The target was an HD domain protein from an unclassified Caudoviricetes virus, possibly a single domain of it: MVDKIKEERYSGCNLKRGRGIMLNKEEVYKLIDQVYHSVVLVRKSHEGQLYGNKPYIYHLNQVRDSVINLEFPDTSMCPYGSEDIFYKLEMVALMHDLLEDTEVTSEKLLELGYPEDVVAAIVLVTKVEGLSYTDYLRNIVKDDLAFKVKVADTYCNLTESLKDGNIKRIRKYSMQIEKLYKLRKDAV

The starting design was a 66-residue minibinder: MIVSGEKFRIEFDEEKKKLTIYAPKGIKEDPKQYFKFLRKFAKLVVENVPEEVTLIFIKDDNIKFN

In silico complex, binder last:
Amino acid sequence: MVDKIKEERYSGCNLKRGRGIMLNKEEVYKLIDQVYHSVVLVRKSHEGQLYGNKPYIYHLNQVRDSVINLEFPDTSMCPYGSEDIFYKLEMVALMHDLLEDTEVTSEKLLELGYPEDVVAAIVLVTKVEGLSYTDYLRNIVKDDLAFKVKVADTYCNLTESLKDGNIKRIRKYSMQIEKLYKLRKDAV
Amino acid sequence: MIVSGEKFRIEFDEEKKKLTIYAPKGIKEDPKQYFKFLRKFAKLVVENVPEEVTLIFIKDDNIKFN
């Protein structure tokens, strides 16, 4: 019996092109399975961790929802259709803190079969000892997956800083948004 | 200083070092308007709000502040 959820996602809306690669049904179904497995992985790996006073999965879902809305600025959330980029954005958003905050390694992610470009984006958004923060952001803005997820993550952190009334964090993330877009413009 | 969108306004009083945010109820429920607000807000903060600002006043219960 065909999985109706997977078929609905594959047959989804292609109103806007994300400039990814168009895939056949079997290839898209593999990506949909990988998104599901990434949810399972991050729930387990971040278990017991907090984002403010909320479970860490709250933050990860927030980033996933934000990157989707940034790419589809209309008010409806489309199924992603046949283009690979949107499934990959979802995976990077969900997994973006695995290397930073858990014992999961990039080698393990590759062993689990995640796409190389997804894993590379997760590596890019992980802070590197000895690299200046500006150079860290310069590397991020050169990669489309990493850039879009970092922007979404920064907007989520700005939103939570506004809820908390934390002026230092509000300034930090406001500066980070402006810097990301400035560096992106300069890189492309 | 006043920055306005369709459903929001941000004011910075340089003399009192006070940032006031007027955001209508439900702006977060409209993602298109919300991200427009955040983008404009971030730019305003970077360009006009000095580092020594320590006060924020809230004019809308839709976004909670201290």

The site was a mostly helical surface of the target. The binder's first helix laid Phe35, Leu38 and Phe41 across a largely hydrophobic patch of target Leu70, Tyr155, Leu158, Leu162 and Ile170. Binder Ala42, Val45 and Val46 faced the target helix bearing Ser174, and binder Arg39 formed a salt bridge with target Glu178. All structures and binding changes described here were computed, not observed.

The first candidate, p.Pro50Ala, was predicted to be inconsequential and was set aside. The binder shifted on the target, yet this loop position kept its hydrogen bond to target Arg171. That bond came from the backbone, which probably explains why the proline ring was dispensable.

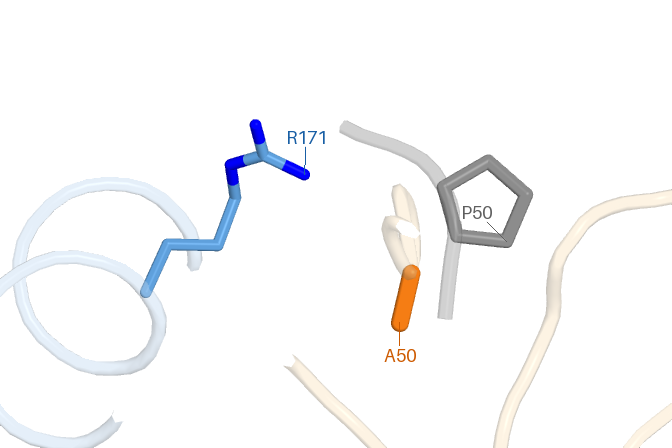
The p.Pro50Ala site near target Arg171, with the old binder laid onto the new pose, the old side chain gray, the new one orange and target residues blue. Throughout, dashed lines are the polar contacts of just the one model drawn; the text goes by what most predictions agree on, which may be fewer bonds.

In terms of predicted binding, p.Pro31Val/p.Glu51Ser was a large step backward. Binder Pro31 had rested against target Asn69, and Glu51 had grazed target Arg171. Proline often suits the start of a helix, where Pro31 sat, but the candidate could not be placed reliably and neither mutation could be blamed alone.

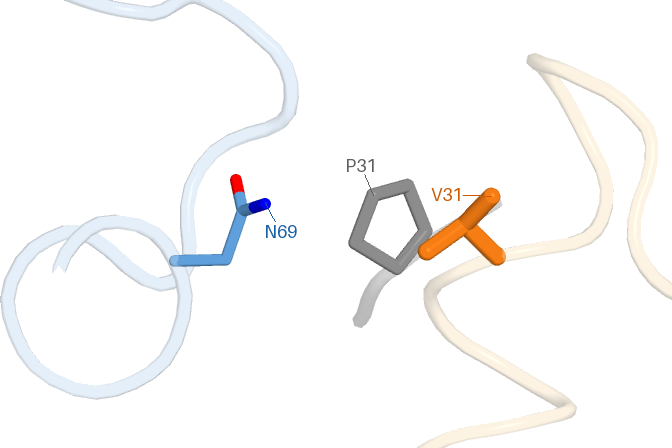
The p.Pro31Val site beside target Asn69, with the variant laid onto the earlier pose.

With p.Ala42Phe, modelled binding dropped sharply. Binder Ala42 had pointed its methyl group at target Ser174 and Ile177. No dependable complex emerged with phenylalanine, suggesting that the two helices left too little room for a ring.

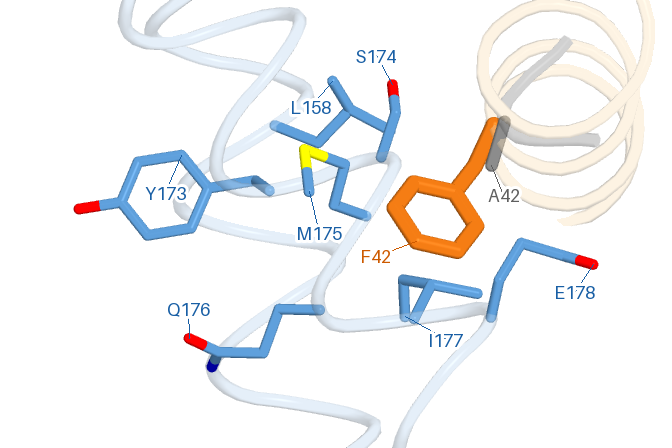
The p.Ala42Phe variant laid onto the earlier pose, near target Leu158, Ser174, Ile177 and Glu178.

Given p.Val46Glu, the binder was expected to bind worse. Valine had touched target Ser174, Met175 and Glu178. Glutamate kept the latter two contacts and formed a salt bridge with target Lys182, while binder Lys32 paired with target Glu71. Placing a longer, acidic side chain against Glu178 may have cost more than these bridges returned.

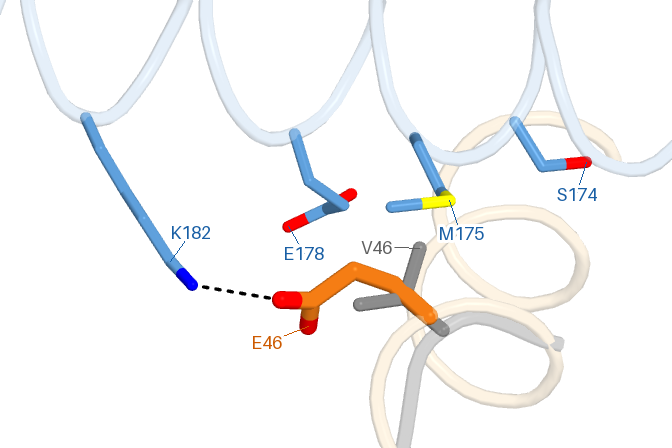
The p.Val46Glu site with target Ser174, Met175, Glu178 and Lys182.

Carrying p.Phe41Leu/p.Lys64Arg, the binder was predicted to attach more firmly, and this became the best design so far. Phe41 had reached target Leu158, Leu162 and Ile170, whereas leucine met only Leu162. In a binder loop, Lys64 had brushed target Leu162 and Lys163, and arginine made no lasting contact. Binder Val45 and Glu51 now leaned on target Arg171, and Lys32 on target Glu71. The smaller leucine may have let the helix settle, although the two mutations were never separated.

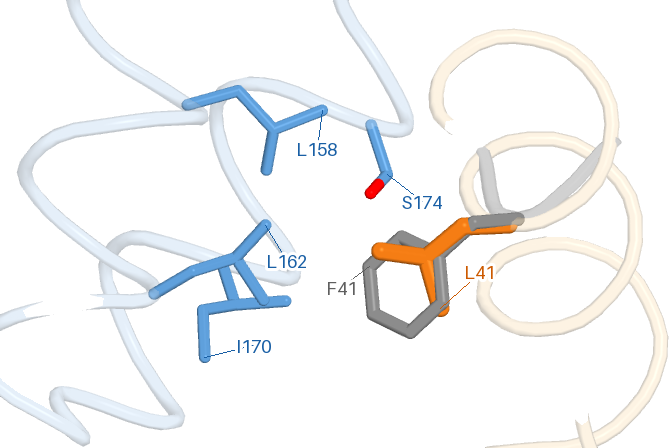
The p.Phe41Leu site with target Leu158, Leu162, Ile170 and Ser174.

The computed outcome of p.Phe37Tyr/p.Asp60Pro was a loss of binding. Binder Phe37 had lightly touched target Leu162; tyrosine did not hold that contact, and binder Val46 lost target Glu178. Position 60 stayed clear of the target, but proline removes a backbone hydrogen-bond donor and could have disturbed the strand there. Either mutation might have been responsible.

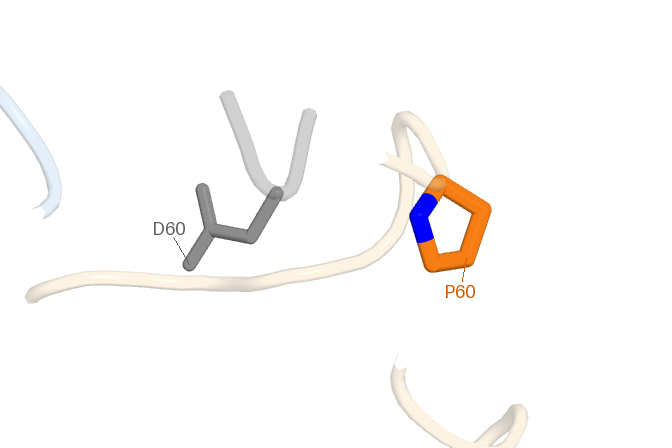
The p.Asp60Pro site, with the old binder laid onto the new pose and no target residue close enough to draw.

The model judged p.Phe37Pro highly detrimental and found no convincing placement for it. Losing a glancing contact with target Leu162 seemed too small a cause. More likely, proline broke the hydrogen bonding of the helix that presented most of the binder's contacting residues.

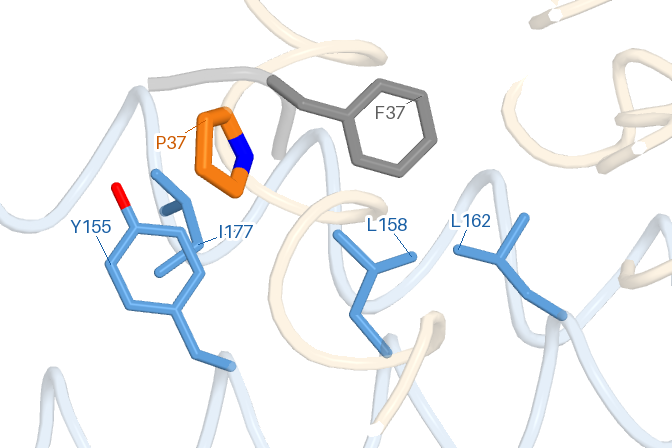
The p.Phe37Pro variant laid onto the earlier pose, near target Tyr155, Leu158, Leu162 and Ile177.

In predicted binding, p.Val46Ala was a large improvement, and it was carried forward. Alanine gave up target Ser174 but still met Met175 and Glu178. Binder Val53 gained target Ile167, and binder Lys32 moved from target Glu71 to Pro73. Alanine favors a helix more than branched valine does and, unlike glutamate, brings neither bulk nor charge, so it plausibly fitted more easily against the target helix.

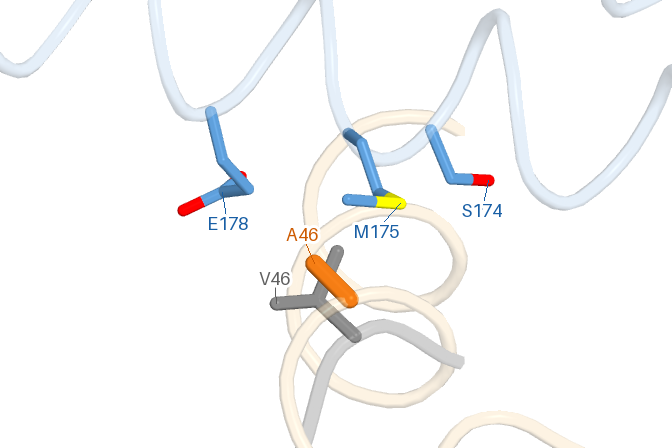
The p.Val46Ala site with target Ser174, Met175 and Glu178.

When p.Ala42Met was tried, modelled binding fell steeply. Methionine retained target Ser174 and Ile177 and also reached Tyr155 and Leu158. Touching more residues did not mean fitting better: even a flexible side chain appeared too large for this space.

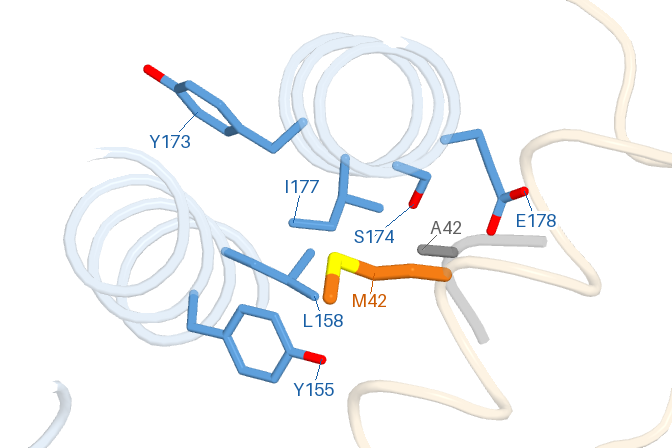
The p.Ala42Met site with target Tyr155, Leu158, Ser174 and Ile177.

Given p.Glu51Phe, the binder was expected to bind much worse, and its position became uncertain. The loop glutamate had been in light contact with target Ile167 and Arg171. An acid near arginine may have offered an attraction that phenylalanine, like the earlier serine, could not, though such slight contacts hardly explained the size of the loss.

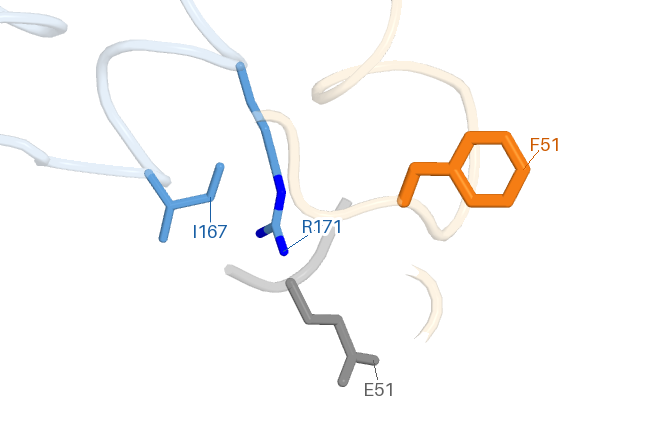
The p.Glu51Phe variant laid onto the earlier pose, beside target Ile167 and Arg171.

Carrying p.Leu38Thr/p.Pro50Leu, the binder was predicted to attach far less firmly. Leu38 had covered target Tyr155 and Leu158, while the shorter, more polar threonine reached only Tyr155. Leucine at binder position 50 lost the backbone bond to target Arg171 and merely grazed Ile167. Both hydrophobic packing and a hydrogen bond were lost, in a pairing that left their shares unknown.

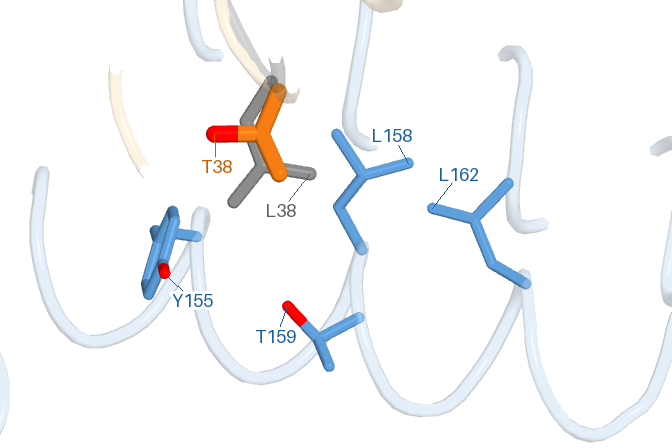
The p.Leu38Thr site with target Tyr155, Leu158, Thr159 and Leu162.

The computed outcome of p.Leu41Tyr was a severe loss of binding, with no trustworthy arrangement of the complex. Binder Leu41 had lain against target Leu162. Phenylalanine had been accommodated here in the starting design, so tyrosine's extra length and polar hydroxyl may have been the trouble in these hydrophobic surroundings.

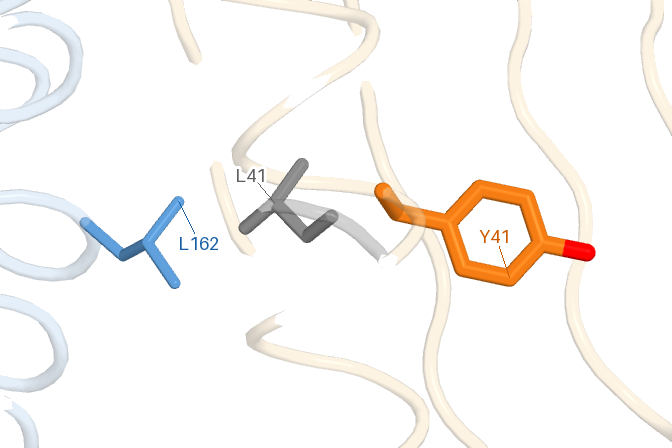
The p.Leu41Tyr site beside target Leu162.

The model rated p.Pro24Ala beneficial, making it the best design so far. Neither residue at this binder loop position made a persistent contact with the target, so contacts did not explain the gain. Freeing the backbone from the proline ring may have helped the loop.

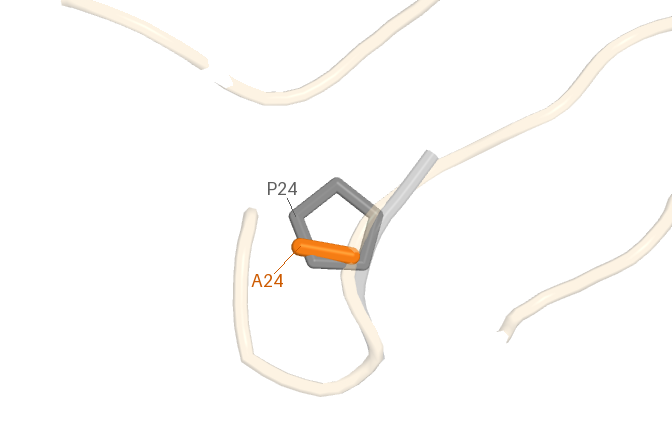
The p.Pro24Ala site, with no target residue close enough to draw.

For predicted binding, p.Ile21Ala/p.Ala42Ile was a major setback. Ile21, in a binder strand, had just reached target Leu162, and alanine did not. Ile42 added target Tyr155, Leu158 and Glu178 to its contacts, but binder Phe37, Leu38 and Lys43 lost Leu162, Leu158 and Glu178, respectively. This resembled crowding and agreed with the other enlargements at position 42, though trimming Ile21 could also have contributed.

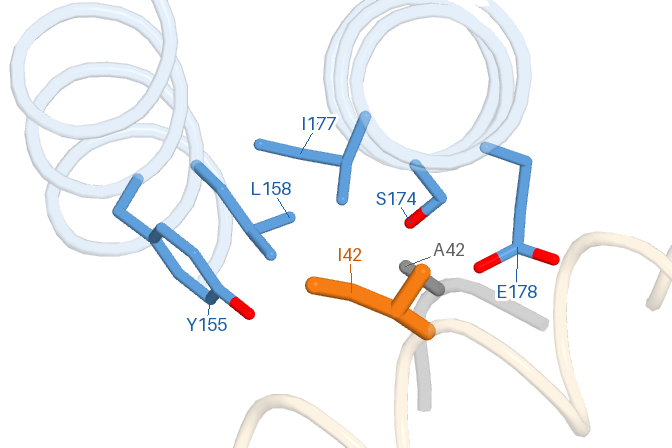
The p.Ala42Ile site with target Tyr155, Leu158, Ser174, Ile177 and Glu178.

With p.Lys28Asn, modelled binding held steady, and the mutation was not kept. The binder's loop lysine had sat near target Lys163, and neutral asparagine made no stable contact. Water probably screened the two positive charges well enough that removing one mattered little.

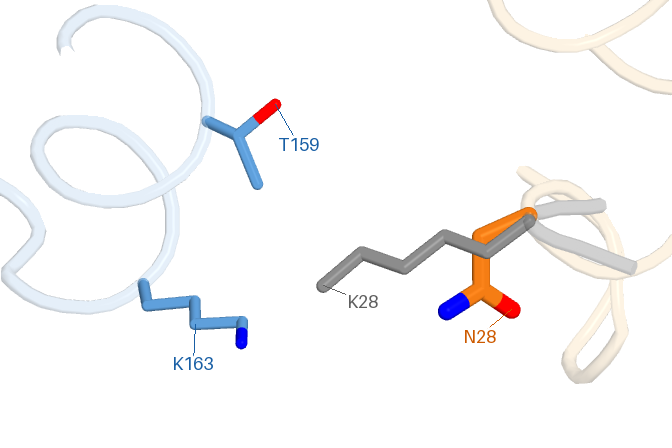
The p.Lys28Asn site near target Thr159 and Lys163.

Given p.Lys32His, the binder was expected to bind much as before, so lysine stayed. Lys32, early in the binder helix, had no consistent partner in the best design so far. Histidine formed a hydrogen bond to target Glu71, but at the rim of an interface such a bond may simply replace one with water.

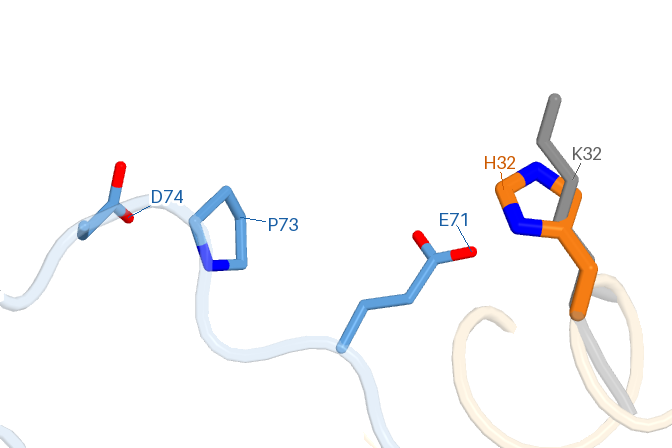
The p.Lys32His site with target Glu71, Pro73 and Asp74.

Carrying p.Lys32Leu, the binder was predicted to attach about as firmly, and this mutation was also left out. Leucine nestled against target Pro73, while binder Phe35 lost target Asn69. With charged, polar and hydrophobic residues faring alike, position 32 appeared to contribute little.

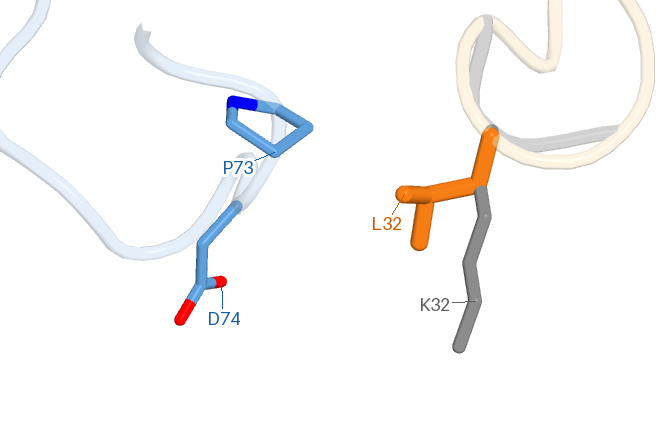
The p.Lys32Leu site with target Pro73 and Asp74.

The overall best design carried p.Pro24Ala/p.Phe41Leu/p.Val46Ala/p.Lys64Arg. Its interface was modelled with confidence, and it was predicted to bind far better than the starting design.

Its sequence was: MIVSGEKFRIEFDEEKKKLTIYAAKGIKEDPKQYFKFLRKLAKLVAENVPEEVTLIFIKDDNIRFN

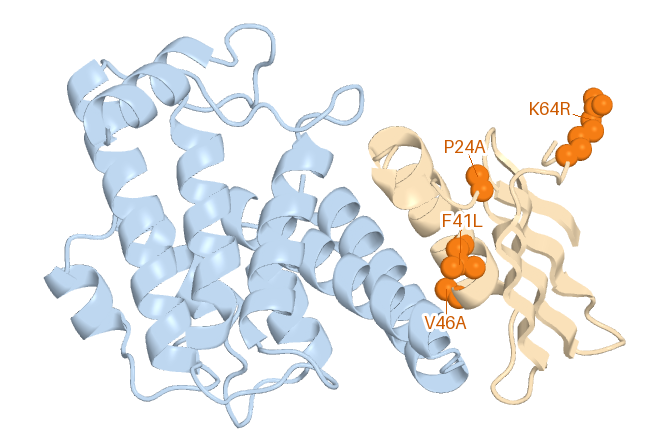
The whole final complex, with the target pale blue, the binder pale orange and side chains that differ from the start as orange spheres.

The predictions favored an unbroken binder helix with large hydrophobic residues at one end and small ones at the other. Phe35 and Leu38 covered the patch around target Tyr155, and Phe37 and Leu41 met target Leu162, although leucine's advantage over phenylalanine at 41 was seen only alongside Arg64. Alanine was preferred at 42 and 46, facing the target helix from Ser174 to Glu178. Binder Tyr34 hydrogen-bonded to target Thr159 and Arg39 paired with Glu178, though neither was varied. Target Arg171 was held by the backbone of binder residues 49 and 50, with Glu51 alongside.

The predictions argued against enlarging binder position 42, or placing proline at 37, tyrosine at 41, glutamate at 46 or phenylalanine at 51. They favored alanine over proline at 24, away from the target, and were indifferent to the changes tried at 28 and 32. Overall, a comfortable fit between the helices seemed to matter more than additional contacts.